Q: How does a binder grip a site where aromatic and other nonpolar side chains lie among polar groups, exposed backbone and acidic residues? That is the problem posed by this DUF3303 domain-containing protein from Synechococcales.

The target sequence is: MERLVDAHIACIQGVPGHRVIASLECKVKGPSGLLMTFLMHWQFKTGYHEKAARQFMATGAPFPVCTSWKRFHAPGSVEGWILVETDDAAVCYEHAAEWAEYLDWKVSPVFTDEQAGPLIGKVYS

The starting nanobody is: QVQLQESGGGLVQAGGSLRLSCAASRSNIQFSAMNWYRQPPGMQRELVATIKAFGDTDYADSVKGRFTISRDRARNTVYLQMNSLKPEDTGVYYCNAERLRPLSEEAEQYWGQGTQVTVSS

Here is the predicted structure of the unmutated complex.
Amino acid sequence: MERLVDAHIACIQGVPGHRVIASLECKVKGPSGLLMTFLMHWQFKTGYHEKAARQFMATGAPFPVCTSWKRFHAPGSVEGWILVETDDAAVCYEHAAEWAEYLDWKVSPVFTDEQAGPLIGKVYS
Amino acid sequence: QVQLQESGGGLVQAGGSLRLSCAASRSNIQFSAMNWYRQPPGMQRELVATIKAFGDTDYADSVKGRFTISRDRARNTVYLQMNSLKPEDTGVYYCNAERLRPLSEEAEQYWGQGTQVTVSS
């Protein structure tokens, strides 16, 4: 907010005079810090197979910046999954929303055995 | 905020080879396509080679068989291997990246500042 106009010039330096880069790279550190894993399941809406495929090929379906992601297609690409690691769940919302005309989504937080085991033990001790 | 930086240009004799590189300033941004353009002296900029998000490539007829575009995804860097160079390949070579989102009618365009390639006969 007001920081965009003021002090951040100090944090970038390299650019005397209000150049473009200094302000644009001064990002807000969100409440993140907790890395989470999401499994995003998608499937084509009925009647949108060709349109979705054409958009996929045209755009490459870039995923928002996050720690890591990988996309998997079931045979025929009529459904698939994206495994996402991120400290900002908004990336999952953004991607799903951009494709919502073509795809139905189910996005779930997921946990490994190493994460879930202690929690299971805590709940059922 | 994304900047493209070309390198690898220079002087070379006809029949020689050069390899151009173009690195994106952020390794974690993905593009729909990455392209090489060139601007010959006194002429307009023209598309030379394209590599699309999933690896499909395309080339201008004048360079097919002599030029190869490739990409290192980990470094977010695209290359242009130019073999069997001819004087008519002389020009400023520009790296370009496109980022097309499904809700947009136009791709975001990112351009490098160019690198000079001069092929002497």
């Amino acid at each position: 907010m007001e920081r965009l106009v003021d002090a951040h010039i100090a944090c970038i330096q390299g650019v005397p005079g209000h150049r473009v880069i200094a302000s644009l790279e001064c990002k807000v550190k969100g409440p993140s810090g907790l890395l989470m894993t999401f499994l995003m399941h998608w499937q084509f809406k009925t009647g949108y197979h060709e349109k979705a495929a054409r958009q996929f090929m045209a755009t490459g379906a870039p995923f928002p910046v996050c720690t890591s992601w990988k996309r998997f297609h079931a045979p025929g690409s009529v459904e698939g999954w994206i495994l996402v690691e991120t400290d900002d769940a908004a990336v999952c919302y953004e991607h799903a929303a951009e494709w919502a005309e073509y795809l139905d989504w189910k996005v779930s937080p997921v946990f490994t055995d190493e994460q879930a085991g202690p929690l299971i033990g805590k709940v059922y001790s | 905020q994304v900047q493209l930086q070309e390198s690898g240009g220079g002087l070379v004799q006809a029949g020689g080879s050069l390899r151009l590189s173009c690195a994106a300033s952020r390794s974690n941004i993905q593009f729909s396509a990455m392209n090489w353009y060139r601007q010959p002296p006194g002429m307009q900029r023209e598309l030379v080679a394209t590599i699309k998000a999933f690896g499909d490539t395309d080339y201008a007829d004048s360079v097919k068989g002599r030029f190869t575009i490739s990409r290192d995804r980990a470094r977010n860097t695209v290359y242009l291997q130019m073999n069997s160079l001819k004087p008519e390949d002389t020009g400023v070579y520009y790296c370009n990246a496109e980022r097309l989102r499904p809700l947009s009618e136009e791709a975001e365009q990112y351009w490098g500042q160019g690198t000079q390639v001069t092929v002497s006969s």

A: It has to cover nonpolar surface while leaving polar groups with partners. The site includes helical residues Q55 to T59, E98 and W99, a loop spanning G60 to V65, and W69 on a strand. All structures and binding effects here are a model's predictions, plausible guesses rather than measurements. Numbering runs sequentially along each chain, not by an antibody scheme.

Q: Every mutation is in the nanobody, and the best design so far serves as the parent sequence. What happens with N28→A and P102→E?

A: N28 in CDR1 has no steady contact. P102 in CDR3 rests against target Q55, E98 and W99, and its backbone hydrogen-bonds to Q55. The mutant ranks far worse, with no reliable placement on the target. Losing the rigid proline ring and adding an acid near target E98 could both contribute.

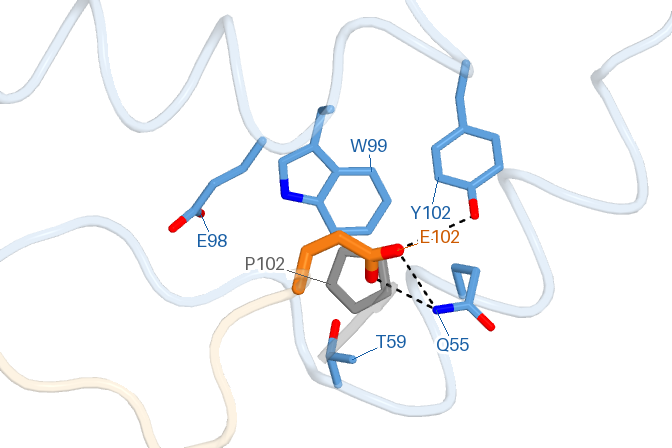
P102→E near target Q55, E98 and W99, with the old side chain gray, the new one orange and target residues blue. The close-ups each come from a single predicted structure, whose polar contacts are dashed; the text goes by what most predictions agree on, which may be fewer bonds.

Q: What about S32→E, L100→F and R101→V?

A: S32 in CDR1 touches target T59 and hydrogen-bonds to its backbone. In CDR3, L100 also touches T59, while R101 forms a salt bridge with target E98. Computed binding drops sharply, and no convincing complex forms. Two larger side chains may crowd T59, and valine offers E98 no polar partner.

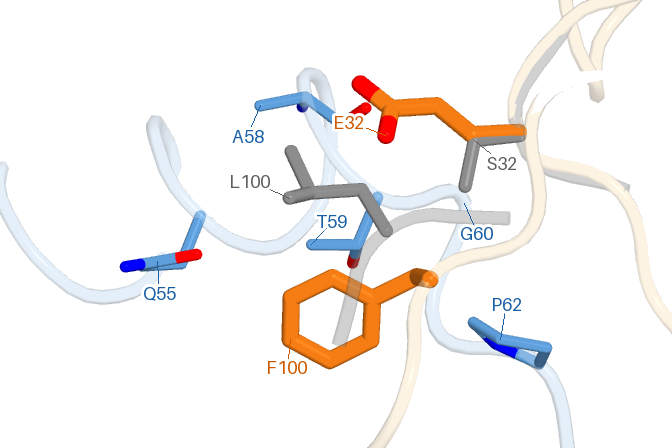
L100→F and S32→E, laid onto the earlier pose, near target A58, T59 and G60.

Q: And S32→P with L103→Y?

A: S32 has its hydrogen bond to target T59, and L103 in CDR3 only grazes target E98. This pair ranks much worse, leaving the binding position uncertain. Proline has neither a hydroxyl nor a backbone NH to donate, which may matter, though the tyrosine could share responsibility.

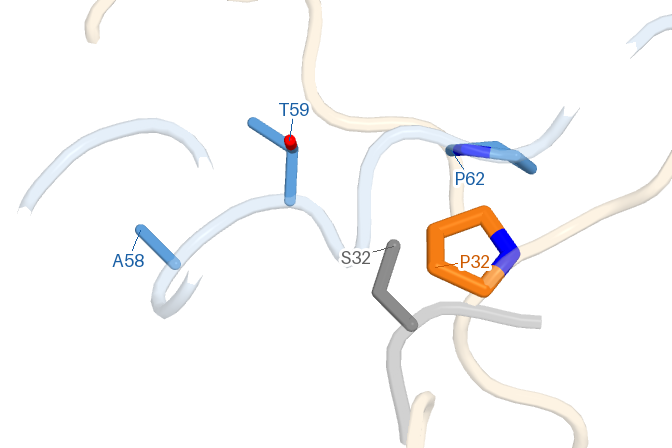
S32→P beside target A58, T59 and P62.

Q: How do F54→H, R101→I and P102→S fare?

A: F54 in CDR2 lies against target F56, M57 and G60. R101 pairs with target E98, and P102 sits against target Q55, E98 and W99. Computed binding goes down steeply, with no dependable pose. Two nonpolar contacts turn polar while a charged one turns nonpolar, plausibly mismatching both patches.

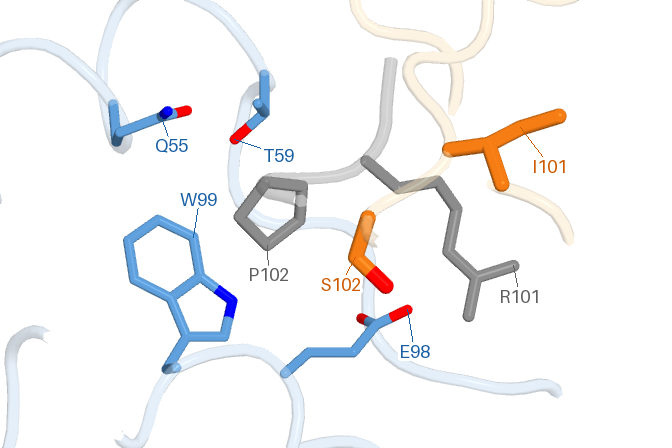
P102→S and R101→I, laid onto the earlier pose, near target Q55, E98 and W99.

Q: What do N28→D and L100→R do?

A: N28 has no regular partner, and L100 leans on target T59. The mutant ranks better and becomes the parent sequence. D28 now touches target V65, and R100 reaches target A58 as well as T59, although S32 loses its hydrogen bond. Arginine's long stem may cover more of the helix while its charge stays in water, but either mutation could supply the gain.

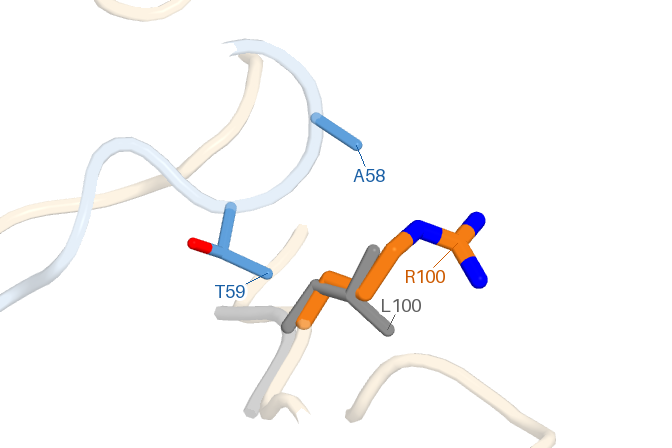
L100→R next to target A58 and T59.

Q: What comes of R26→Y and F54→Q?

A: R26 in CDR1 brushes target V65, and F54 covers target F56, M57 and G60. The result ranks far below the parent sequence and finds no clear docking position. A flexible, polar glutamine is probably a poor substitute for a flat ring on that patch, though it is not tested alone.

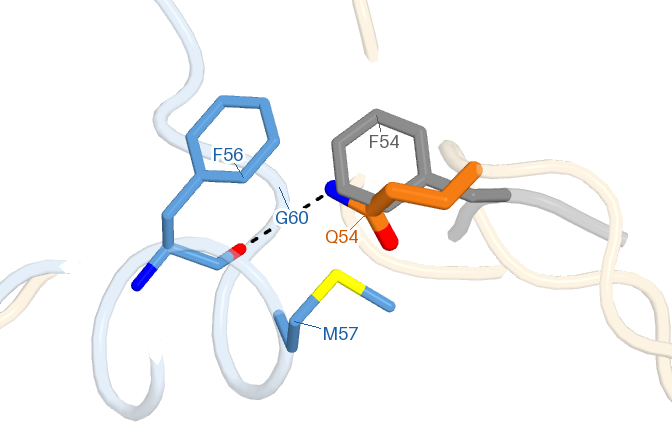
F54→Q facing target F56, M57 and G60.

Q: Suppose the mutations are A53→K, R99→E and P102→A?

A: A53 in CDR2 and R99 in CDR3 make only glancing contact, with target G60 and P62 respectively. P102 lies against target Q55, E98 and W99. Computed binding falls a long way, and the model cannot place the nanobody confidently. Alanine may loosen CDR3 and cover less of W99, but the two charge changes cloud that reading.

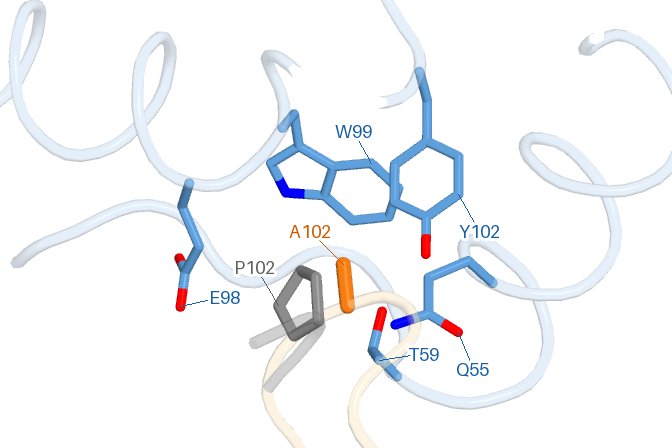
P102→A, laid onto the earlier pose, near target Q55, E98 and W99.

Q: And F54→W, R99→H and P102→M?

A: F54 sits on the target's F56 and M57 patch, R99 skims target P62, and P102 meets target Q55, E98 and W99. The mutant ranks far worse, without a trustworthy pose. Tryptophan and methionine are both hydrophobic, so shape may matter as much as nonpolar character.

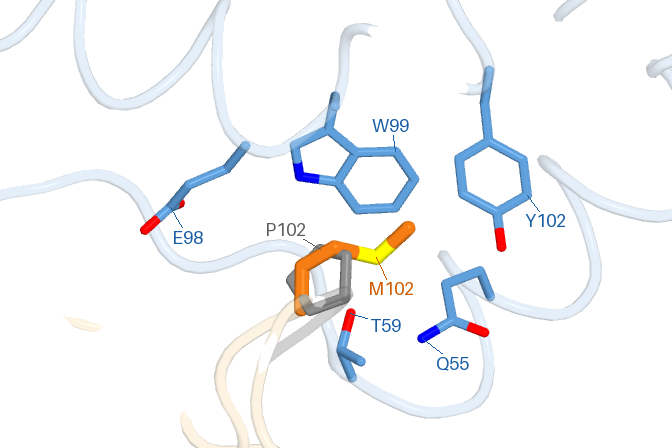
P102→M among target Q55, E98 and W99.

Q: What is the effect of Q30→S with A53→F?

A: Q30 in CDR1 rests on target P62 and W69, while A53 hardly reaches target G60. Computed binding goes down. S30 only grazes target P62, F63 and W69, and F53 settles against G60. Elsewhere, R26 contacts target V65 and S32 regains its hydrogen bond, but R100 leaves target A58. Serine may be too short to replace glutamine's contact with W69.

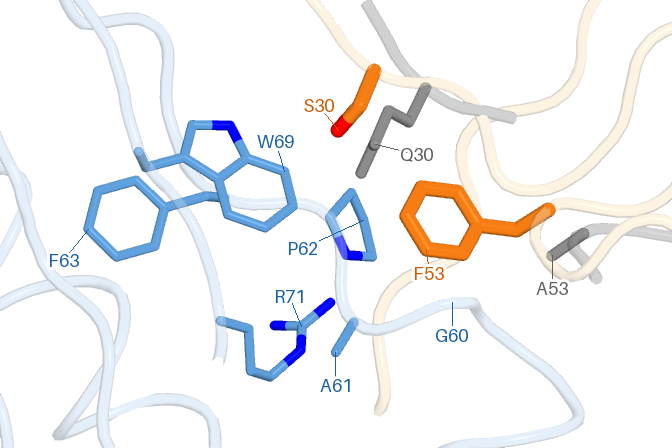
Q30→S and A53→F near target G60, P62, F63 and W69.

Q: How about D28→L, F54→H and R100→V?

A: D28 touches target V65, F54 covers target F56, M57 and G60, and R100 lies along target A58 and T59. This mutant ranks much worse, and its placement is unresolved. It undoes both inherited mutations and puts a smaller, more polar ring at 54; any of these could be costly.

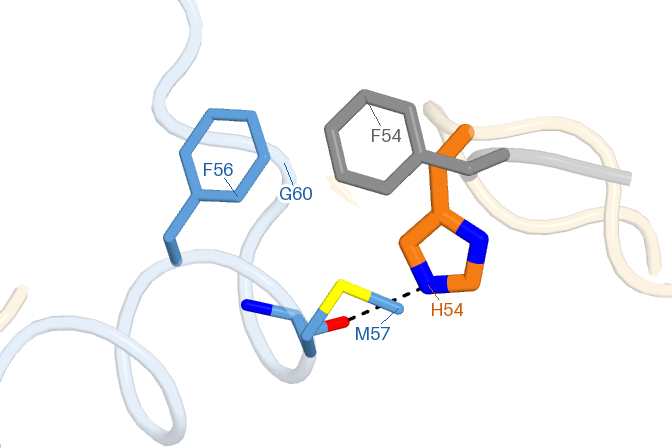
F54→H against target F56, M57 and G60.

Q: What follows from D28→R and R101→Y?

A: D28 contacts target V65, and R101 lies against target E98, forming a salt bridge. Computed binding goes down heavily, with no credible complex. A bulky ring may fit badly beside E98, or the charge reversal at 28 may disturb CDR1.

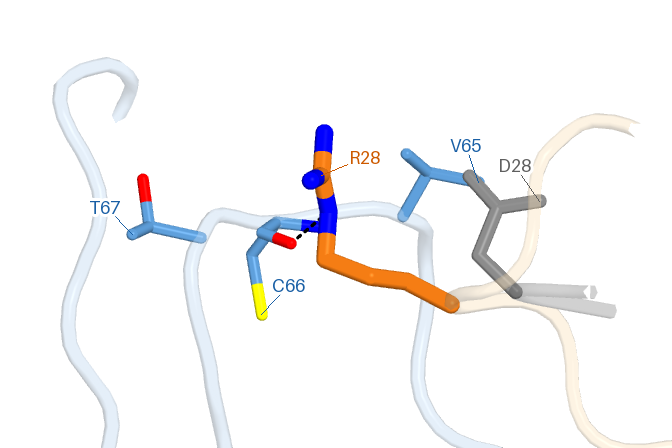
D28→R near target V65, C66 and T67.

Q: What happens with L103→R and E108→R?

A: In this parent sequence L103 rests on target E98, while E108 in CDR3 has no steady partner. The mutant ranks about the same and is not carried forward. R103 touches target E101 and Y102, forms a salt bridge with that glutamate, and gains a backbone hydrogen bond with target Q55. R108 makes no lasting contact. S32 recovers its hydrogen bond, but binder P102 loses Q55 and R100 loses target A58. The gains and losses seem to cancel.

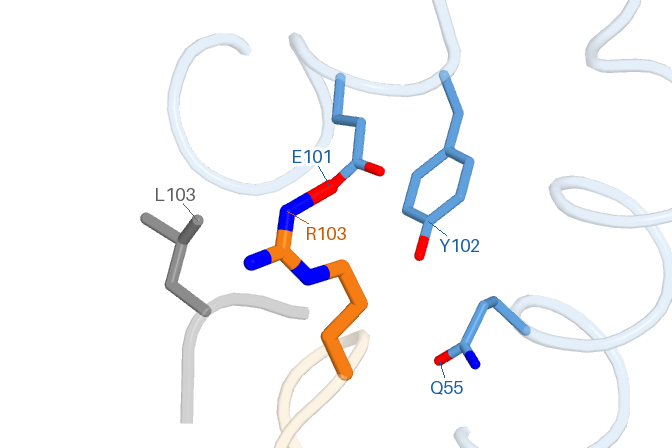
L103→R near target Q55, E101 and Y102, with the old binder laid onto the new pose.

Q: And S32→M with F54→W?

A: S32 sits against target T59, and F54 against target F56, M57 and G60. Computed binding is far lower, and no firm pose emerges. Both replacements are larger, so crowding along this stretch of the target is a reasonable guess.

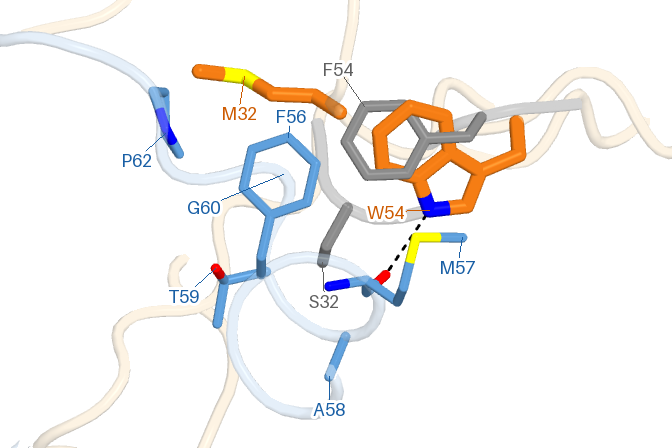
F54→W and S32→M around target F56, M57, T59 and G60.

Q: What do R101→S and A107→P bring?

A: R101 has its salt bridge to target E98, while A107 in CDR3 has no regular target contact. Computed binding goes up, making this the parent sequence. S101 hydrogen-bonds to E98, and P107 stays off the target. S32 regains its bond to target T59, while R100 loses target A58 and P102 loses its hydrogen bond to target Q55. A compact hydroxyl may serve E98 where valine, isoleucine and tyrosine seemingly cannot, and the added proline may stiffen the loop. Their contributions cannot be separated.

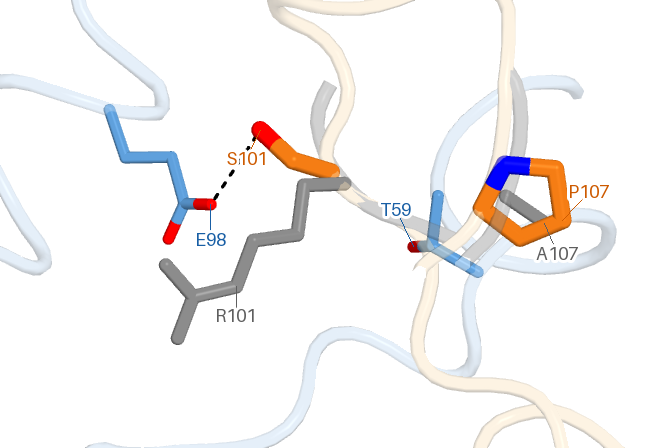
R101→S and A107→P, shown with target T59 and E98.

Q: How do K52→N, D56→I and S104→K turn out?

A: K52 and D56 in CDR2 and S104 in CDR3 all lack steady target contacts. The mutant ranks better and takes over as the parent sequence. I56 just brushes target M57, while N52 and K104 still make no lasting contact. Replacing an acid with a nonpolar group near methionine might help, but so slight a contact does not explain the gain.

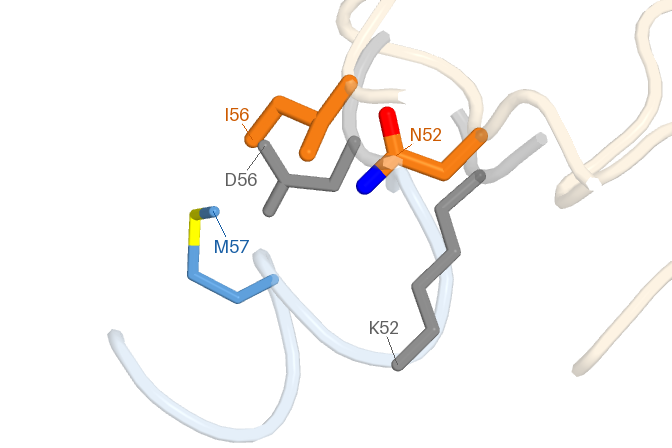
D56→I and K52→N, shown with target M57.

Q: What about S32→N, F54→A and S101→D?

A: S32 hydrogen-bonds to the backbone of target T59, F54 covers target F56, M57 and G60, and S101 bonds to target E98. The mutant ranks far worse, with no well-defined binding position. Alanine likely leaves the nonpolar patch uncovered, aspartate could repel E98, and asparagine may be too large beside T59.

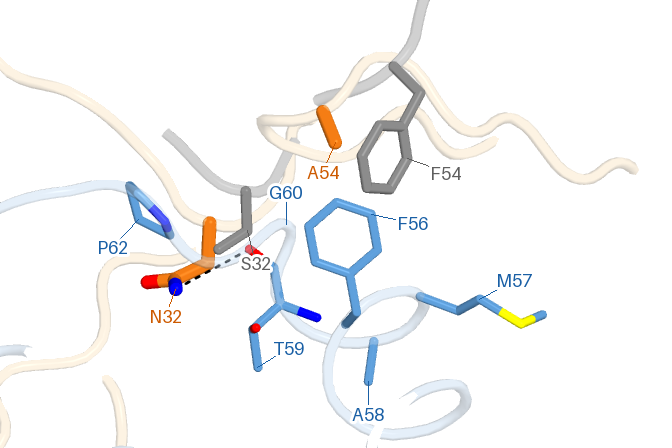
S32→N and F54→A near target F56, M57, T59 and G60.

Q: Which design is best overall?

A: The one carrying N28→D, K52→N, D56→I, L100→R, R101→S, S104→K and A107→P. It ranks far better than the start, and its predicted interface is moderately confident.

Its sequence is: QVQLQESGGGLVQAGGSLRLSCAASRSDIQFSAMNWYRQPPGMQRELVATINAFGITDYADSVKGRFTISRDRARNTVYLQMNSLKPEDTGVYYCNAERRSPLKEEPEQYWGQGTQVTVSS

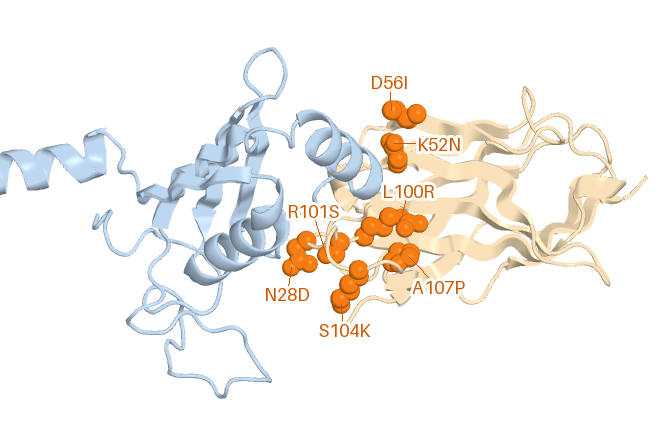
The whole final complex, with the target pale blue, the binder pale orange and side chains that differ from the start as orange spheres.

Q: So what does this target want from a binder?

A: The predictions favor phenylalanine at binder position 54 over target F56, M57 and G60, proline at 102 against target Q55, E98 and W99, and a small serine at 32 bonding to the backbone of target T59. Every mutant altering one of these ranks far worse, though always with other mutations present.

Around them, the favored design has Q30 reaching target W69, D28 on target V65, and R99 touching target P62 and bonding to the backbone of target F63. R100 lays a long side chain on target T59. Target E98 appears to suit a hydrogen-bond donor at binder 101, serine or arginine, with L103 alongside.

The predictions argue against extra bulk at 32, resizing or polarizing the ring at 54, replacing the proline at 102, and putting nonpolar, aromatic or acidic side chains at 101. An added salt bridge need not raise computed binding if neighboring contacts are lost in making it.